The nanobody covered a surface of bacterial small ribosomal subunit protein bS16 formed by a helix near the C-terminus, neighboring strands and loops, and a basic patch near the N-terminus. All structures were computed rather than measured, so every effect on binding is a prediction.

Target sequence: MVKIRLKRMGKKRKPFYHVVVADARTARDGKIIDKVGTYDPMTTPSTINIDLEKVTTWIKNGAKPTETAKKLIDIAEKAGK

Starting nanobody sequence: QVQLQESGGGLVQPGGSLRLSCAASGDTSFLNVYGWYRQAPGHQRELVAVKIGERGLGYTESVKGRFTISRDNARKMVYLQMNSLKPEDTAVYYCNAVGRRGDDPYADEEDYWGQGTQVTVSS

A model of the two together, with the target as the first chain:
């Protein structure tokens, strides 16, 4: 099953996230299929950048966003990104 | 076993303020994403605010600068402070919590919802 999820990057006290497409069967080896965005929680307000065209295409092709990723995608859609 | 209960809704004049509360009960140790959603009659439920972990915050454009999500871990409470309220903020507001048990970052997330609290902003 292919999922759209957050992958934590950055340092222990400086979180930064990639929004990625990963296959659950192989993702435990650190592989990702595609990167569709970023999320920086350290800015005020937090910075969300999502490639909505990529996300839409992946969802049409059967990728399932996690509940956490859905929230970020929803925010990005309403901001017009 | 997780239960969420909202409170603090009510009738308020335009320009007024309300603070919504969400009390979490049960084993909440695995919850790390909290959200507020709202649903007006005839509309789909929409995300209003989200808090991810200790620092992550997100807001839908229509509430930026007016609403603030916060969390009190000791009391197992999540809050939505709503300022400068407008008639279009009238809706039922739902608390949402999401988490993943164990250390597997690829395991399915569990999500929980409250029953909602009505906010009415009348002119």
């Amino acid at each position: 099953m292919v999922k759209i999820r957050l992958k934590r990057m950055g340092k222990k006290r400086k979180p930064f996230y990639h929004v990625v497409v990963a296959d659950a069967r192989t993702a435990r080896d650190g592989k990702i299929i595609d990167k569709v965005g970023t999320y920086d929680p350290m800015t005020t307000p937090s910075t969300i950048n999502i490639d909505l065209e990529k996300v839409t295409t992946w969802i049409k092709n059967g990728a399932k966003p996690t509940e956490t990723a859905k929230k970020l995608i929803d925010i990005a859609e309403k901001a017009g990104k | 076993q997780v239960q969420l209960q909202e409170s603090g809704g009510g009738l308020v004049q335009p320009g007024g303020s309300l603070r919504l509360s969400c009390a979490a009960s049960g084993d909440t140790s695995f919850l790390n994403v909290y959200g507020w959603y709202r649903q007006a009659p005839g509309h789909q439920r929409e995300l209003v605010a989200v808090k991810i972990g200790e620092r992550g915050l997100g807001y839908t454009e229509s509430v930026k600068g007016r609403f603030t999500i916060s969390r009190d871990n000791a009391r197992k409470m999540v809050y939505l402070q709503m300022n400068s309220l407008k008639p279009e903020d009238t809706a039922v507001y739902y608390c949402n919590a999401v988490g993943r048990r164990g250390d597997d970052p690829y395991a399915d997330e569990e999500d929980y919802w409250g029953q909602g609290t009505q906010v009415t902003v009348s002119s």

Residues were numbered sequentially along each chain, without an antibody scheme. Each trial mutated the reference, meaning the best design up to that point, and was compared with it. The starting nanobody was the first reference.

Our model estimated that p.Ile52Tyr with p.Tyr59Trp diminished binding. In CDR2, Ile52 had packed against target Tyr39 and Leu72, whereas Tyr59 only grazed target Ile75. The variant could not be placed reliably on the target. Added bulk may have crowded the interface, but the two mutations could not be separated.

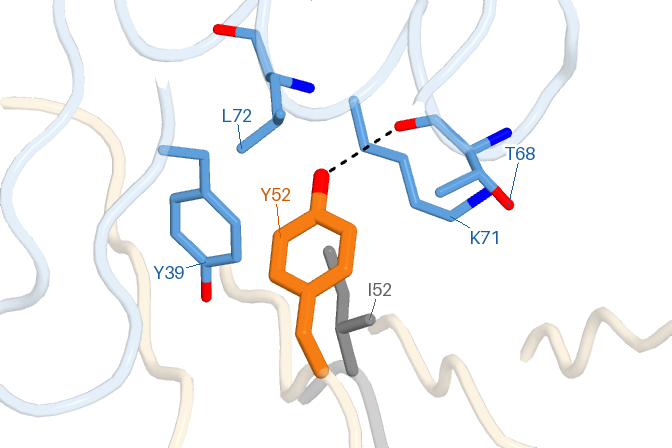
Close-up of p.Ile52Tyr with target Tyr39, Thr68, Lys71 and Leu72; the old side chain is gray, the new one orange and the target residues blue. These views use one predicted model apiece and draw its polar contacts as dashes; the description keeps to bonds found in a majority of the models.

Scoring placed p.Val33Thr about level with the reference in predicted binding. This CDR1 valine had packed against target Thr68 and Lys71. The similarly shaped threonine kept the Lys71 contact and hydrogen-bonded to Thr68, perhaps only offsetting the cost of burying a hydroxyl. The reference kept valine.

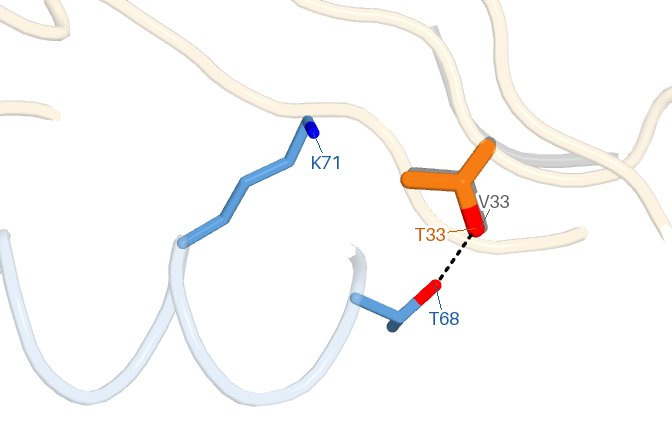
Close-up of p.Val33Thr with target Thr68 and Lys71.

For the variant carrying p.Gly56Tyr and p.Tyr59Phe, predicted binding was far weaker than that of the reference. CDR2 Gly56 had made glancing contact with target Tyr39, Pro41 and Ser46, and Tyr59 with target Ile75. No dependable complex emerged. Adding a ring to glycine was the more drastic change, although it was not tested alone.

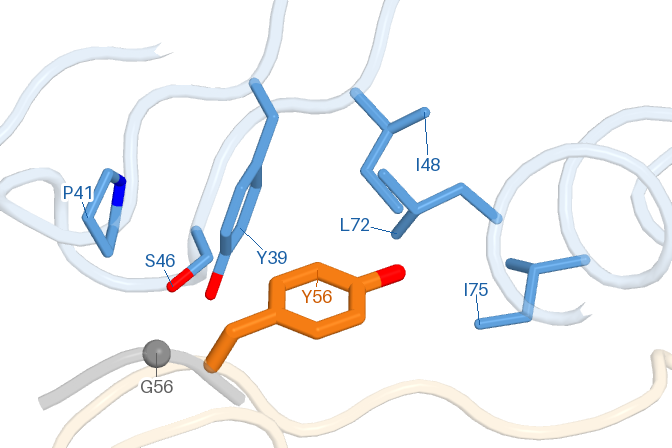
Close-up of p.Gly56Tyr with target Tyr39, Pro41, Ser46, Ile48, Leu72 and Ile75.

Engineered into the reference, p.Gly56Trp and p.Val98Leu greatly loosened predicted binding. The pair enlarged both Gly56, beside target Tyr39 and Pro41, and CDR3 Val98, which had rested against target Glu67. The binding geometry became uncertain, and either site may have lacked room.

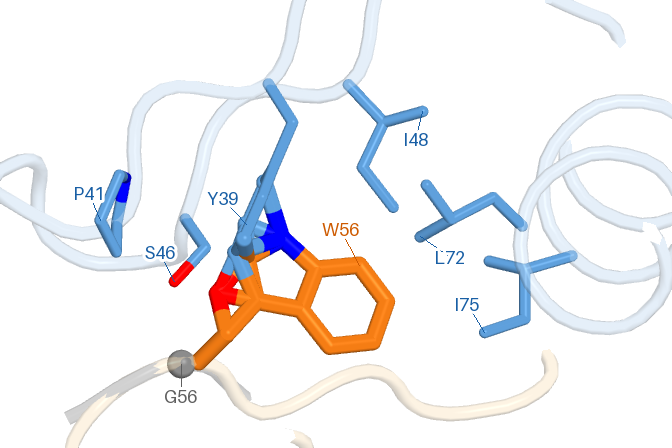
Close-up of p.Gly56Trp with target Tyr39, Pro41, Ser46, Ile48, Leu72 and Ile75.

The model estimated that p.Tyr106Glu reduced binding. This CDR3 tyrosine had packed against target Arg5 and Ala27 and hydrogen-bonded to the Ala27 backbone. Glutamate might have complemented the basic patch, yet it gave no reliable placement, suggesting that a broad ring mattered more here than opposite charge.

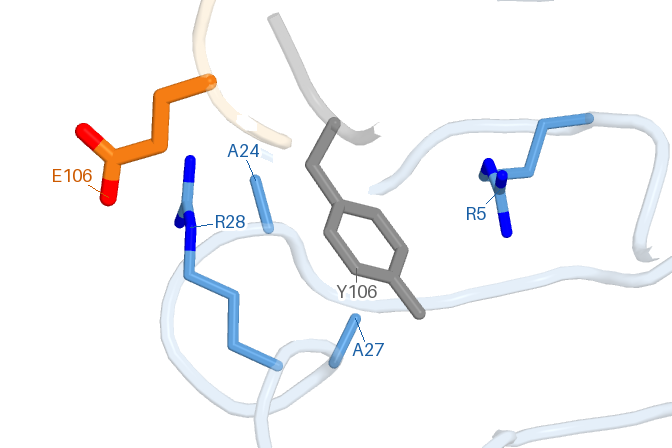
Close-up of p.Tyr106Glu, overlaid on the reference pose, with target Arg5, Ala24, Ala27 and Arg28.

Scoring put p.Gly58Leu with p.Tyr106Trp far above the reference in predicted binding. In CDR2, Gly58 had scarcely reached target Ile75, whereas leucine packed against Ser46, Ile48 and Ile75. Trp106 extended the tyrosine's packing on target Arg5 and Ala27 to Lys3, Ala22, Asp23, Ala24 and Arg28, and a backbone hydrogen bond to Lys3 replaced the bond to Ala27. Broader burial at the two sites plausibly outweighed a lost salt bridge between framework Glu46 and target Lys78, and a new approach of binder Arg100 to the like-charged target Arg5. Neither mutation could be credited alone. This variant became the reference.

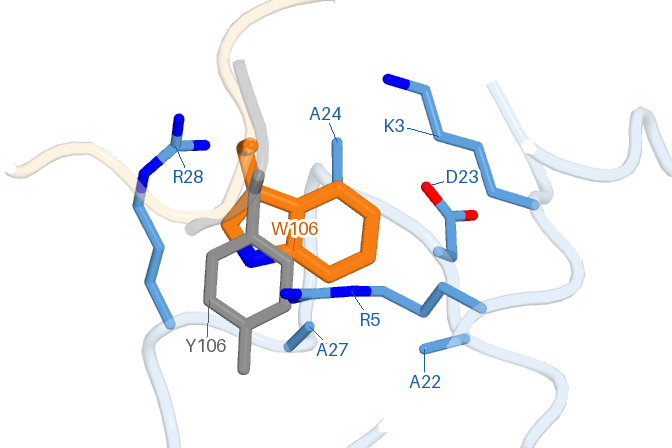
Close-up of p.Tyr106Trp with target Lys3, Arg5, Ala22, Asp23, Ala24, Ala27 and Arg28.

Binding of the variant with p.Pro105Val and p.Glu109Ser was predicted to be much weaker than that of the reference. In CDR3, the Pro105 backbone had hydrogen-bonded to target Arg5, and Glu109 to the backbone of target Glu67 and Thr68 and to the Thr68 side chain. The variant had no well-defined position. Serine was probably too short for those bonds, and losing proline may have relaxed the loop.

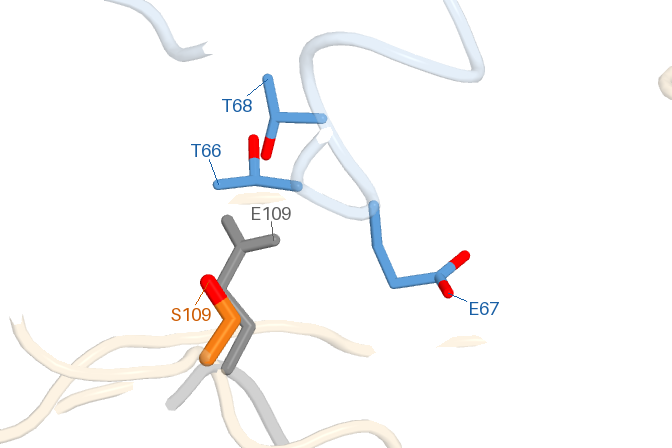
Close-up of p.Glu109Ser with target Thr66, Glu67 and Thr68.

Introduced together, p.Asp104Tyr and p.Asp111His sharply weakened computed binding. CDR3 Asp104 had formed a salt bridge with target Arg28, whereas tyrosine found no lasting contact. His111 still packed against target Glu67, without the aspartate's like charge. Binder Arg100 moved away from target Arg5, and Trp106 lost its backbone bond to target Lys3. The lost bonds apparently outweighed any relief of repulsion.

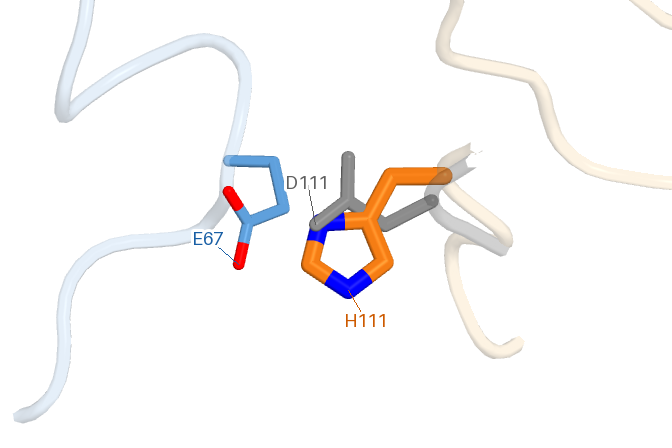
Close-up of p.Asp111His with target Glu67.

Our model estimated that p.Gly56Ser greatly diminished binding. Where glycine had only brushed the target, serine hydrogen-bonded to Tyr39 and packed against Tyr39 and Pro41. However, binder Leu57 lost its backbone bond to target Ser46, and Leu58 lost its packing there. Even a small side chain thus seemed to displace the loop, consistent with the results for the aromatic replacements.

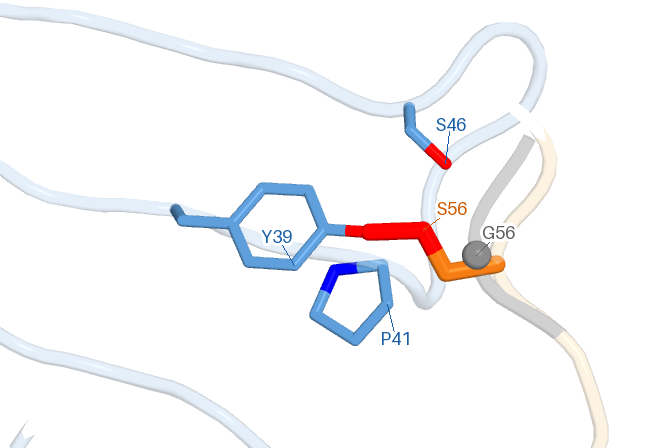
Close-up of p.Gly56Ser with target Tyr39, Pro41 and Ser46.

Scoring of p.Ile52Lys with p.Asp111Glu placed predicted binding far below the reference. Ile52 had packed against target Tyr39, and Asp111 against target Glu67. The modeled complex was unreliable. Lysine brought charge to a largely nonpolar site while glutamate retained the like-charge pairing, and either could have contributed.

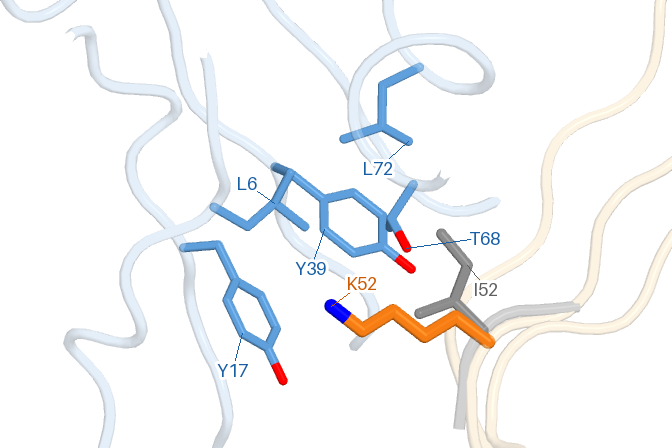
Close-up of p.Ile52Lys, overlaid on the reference pose, with target Leu6, Tyr17, Tyr39, Thr68 and Leu72.

For the variant combining p.Ile52Pro and p.Asn96Ser, expected binding was far weaker than that of the reference. Ile52 had contacted target Tyr39, and CDR3 Asn96 had hydrogen-bonded to target Lys71. No trustworthy arrangement was obtained. Proline may have distorted CDR2, and serine may have fallen short of the lysine.

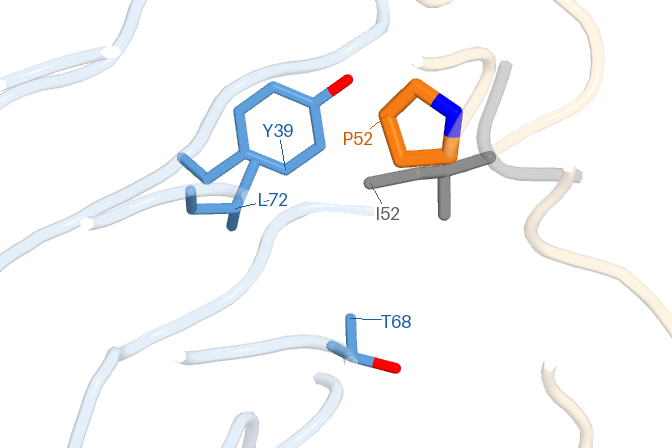
Close-up of p.Ile52Pro with target Tyr39, Thr68 and Leu72.

Engineered into the reference, p.Leu58Phe loosened predicted binding. The ring kept leucine's contacts with target Ser46, Ile48 and Ile75 and added Tyr39, while binder Trp106 gained target Gly30. However, framework Leu47 lost its packing on target Lys71 and Ile75, and Leu57 its backbone bond to target Ser46. The larger side chain appeared to push its neighbors off the surface.

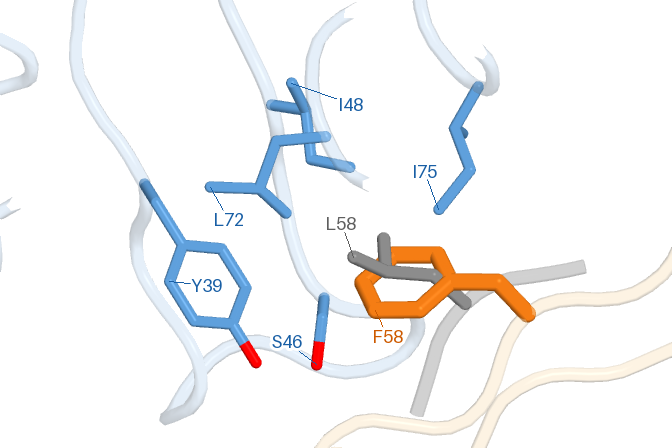
Close-up of p.Leu58Phe with target Tyr39, Ser46, Ile48, Leu72 and Ile75.

The model estimated that p.Gly56Asn with p.Pro105Leu reduced binding substantially. Gly56 had lain beside target Tyr39, Pro41 and Ser46, and the Pro105 backbone had bonded to target Arg5. The variant's position was unresolved. The result fitted a need for glycine at binder position 56, although the proline change may have added to the loss.

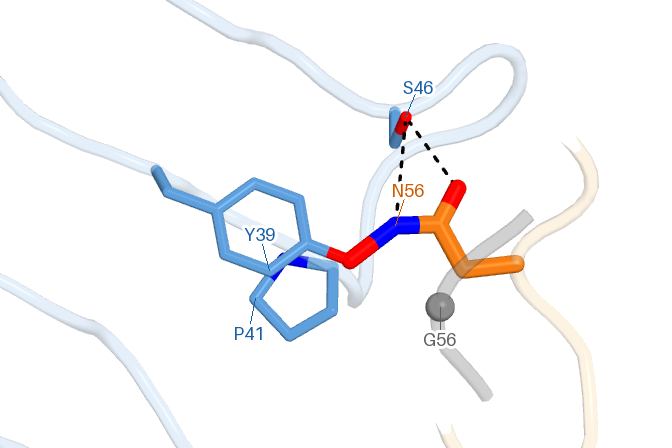
Close-up of p.Gly56Asn with target Tyr39, Pro41 and Ser46.

Scoring ranked p.Glu109His far below the reference in predicted binding. Glutamate had hydrogen-bonded to target Glu67 and Thr68 at the start of their helix, where exposed backbone amides typically welcome a carboxylate. Histidine gave no reliable complex, suggesting that it, like serine, could not supply this anchor.

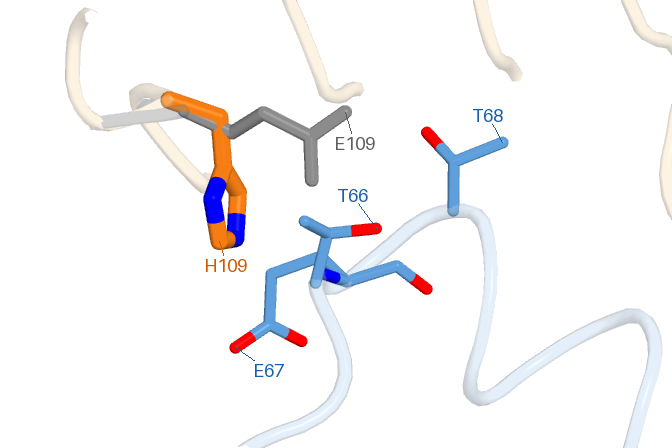
Close-up of p.Glu109His, overlaid on the reference pose, with target Thr66, Glu67 and Thr68.

With p.Val50Trp and p.Leu57Gln, computed binding was much weaker than that of the reference. In CDR2, Val50 had packed against target Lys71, and Leu57 had bonded to target Ser46 through its backbone. The variant could not be positioned with confidence. Because glutamine could in principle make the same backbone bond, crowding by tryptophan was a plausible but untested cause.

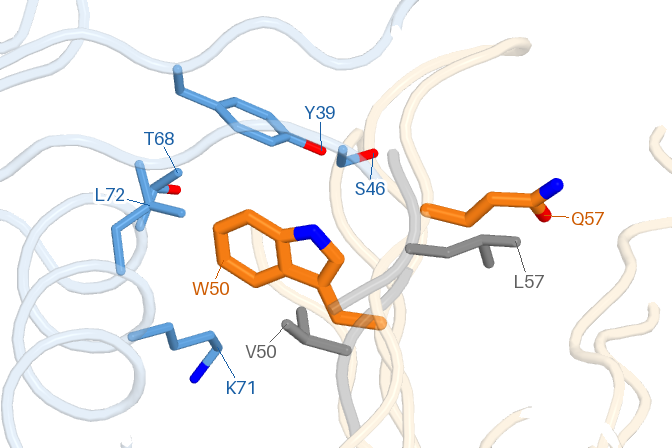
Close-up of p.Val50Trp and p.Leu57Gln with target Tyr39, Ser46, Thr68, Lys71 and Leu72.

Introduced alone, p.Ile52Asn greatly loosened predicted binding. Isoleucine had packed against target Tyr39, and the similarly sized but polar asparagine left the complex poorly defined. Together with the tyrosine, lysine and proline variants, this suggested that the site needed both the shape and the nonpolar character of isoleucine.

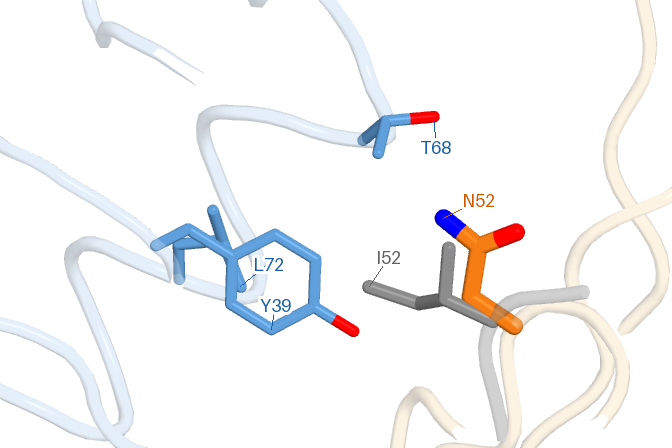
Close-up of p.Ile52Asn, overlaid on the reference pose, with target Tyr39, Thr68 and Leu72.

Our model estimated that p.Val33Ile with p.Asp111Glu diminished binding. Ile33 added target Thr68 to valine's contact with Lys71, and Glu111 formed a salt bridge with target Lys71 while remaining near Glu67. Elsewhere, CDR3 lost the Pro105 bond to target Arg5, the Asp108 salt bridge with target Lys3 and the Glu109 bond to the target Thr68 backbone. The local gains seemed to come at the expense of the loop's overall fit.

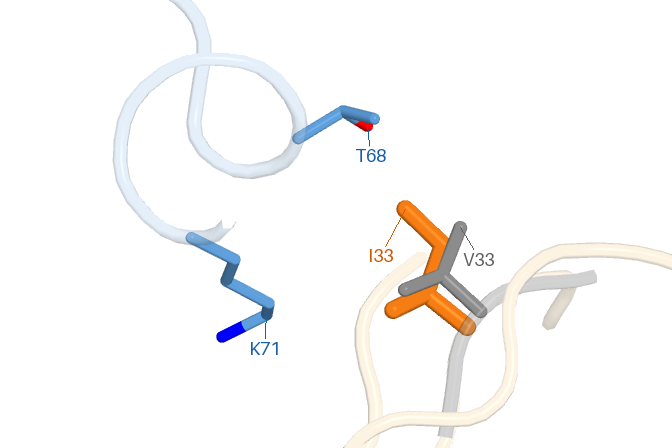
Close-up of p.Val33Ile with target Thr68 and Lys71.

Scoring of p.Val98Lys with p.Trp106Asp put predicted binding far below the reference. Val98 had packed against target Glu67, and Trp106 had spread across the patch around target Arg5 and Ala27. Although both new charges were opposite to nearby target charges, no dependable complex emerged. As with glutamate at position 106, loss of the ring was a likely contributor.

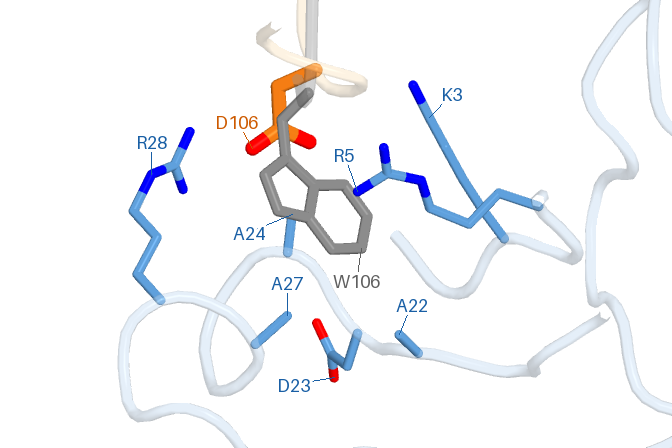
Close-up of p.Trp106Asp, overlaid on the reference pose, with target Lys3, Arg5, Ala22, Asp23, Ala24, Ala27 and Arg28.

For the p.Leu57Ala variant, predicted binding was stronger than that of the reference. Alanine kept leucine's backbone hydrogen bond to target Ser46. Binder Ile52 gained packing on target Thr68, while Pro105 lost its bond to target Arg5. The smaller side chain may have let CDR2 settle, but the contacts did not clearly explain the gain. This variant became the reference.

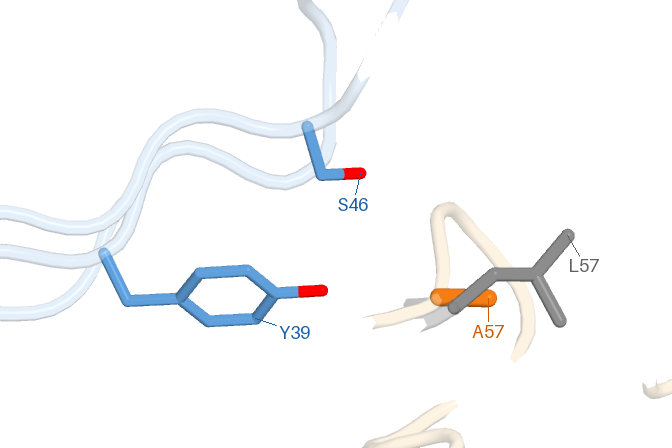
Close-up of p.Leu57Ala with target Tyr39 and Ser46.

The best design overall carried p.Leu57Ala, p.Gly58Leu and p.Tyr106Trp. Its interface was modeled with confidence, and its predicted binding far exceeded that of the starting nanobody.

Final nanobody sequence: QVQLQESGGGLVQPGGSLRLSCAASGDTSFLNVYGWYRQAPGHQRELVAVKIGERGALYTESVKGRFTISRDNARKMVYLQMNSLKPEDTAVYYCNAVGRRGDDPWADEEDYWGQGTQVTVSS

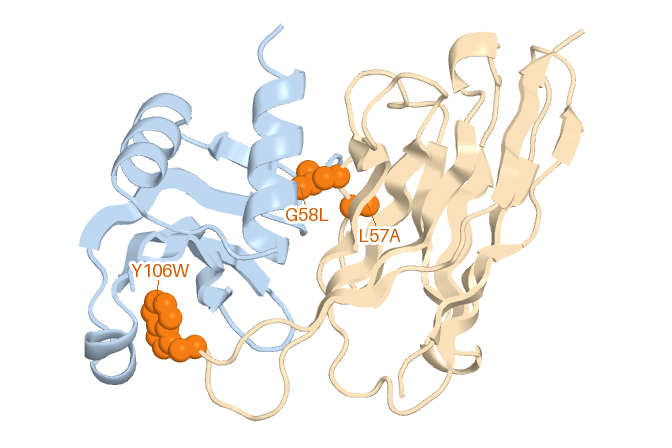
The whole final complex, with the target pale blue, the binder pale orange and the side chains that differ from the start as orange spheres.

The predictions favored a binder that packed against two separate parts of bS16. In CDR2, they favored aliphatic side chains: Ile52 against target Tyr17, Tyr39, Thr68 and Leu72, and Leu58 against target Tyr39, Ser46, Ile48, Leu72 and Ile75. Between them, Gly56 and a small Ala57 suited a loop whose backbone bonded to target Ser46. In CDR3, they favored a large aromatic residue, Trp106, on the patch around target Lys3, Arg5 and Ala27.

The favored designs also kept Glu109 at the start of the target helix and Asp108 paired with target Lys3, and they retained Asp104. Binder Val33, Tyr37, Leu47, Val50 and Asn96 surrounded target Lys71, with threonine tolerated at position 33. The predictions disfavored every side chain tried at binder position 56, every replacement tried for Ile52 or Glu109, phenylalanine at 58 and acidic residues at 106. New contacts generally did not help when they cost established ones elsewhere in the interface.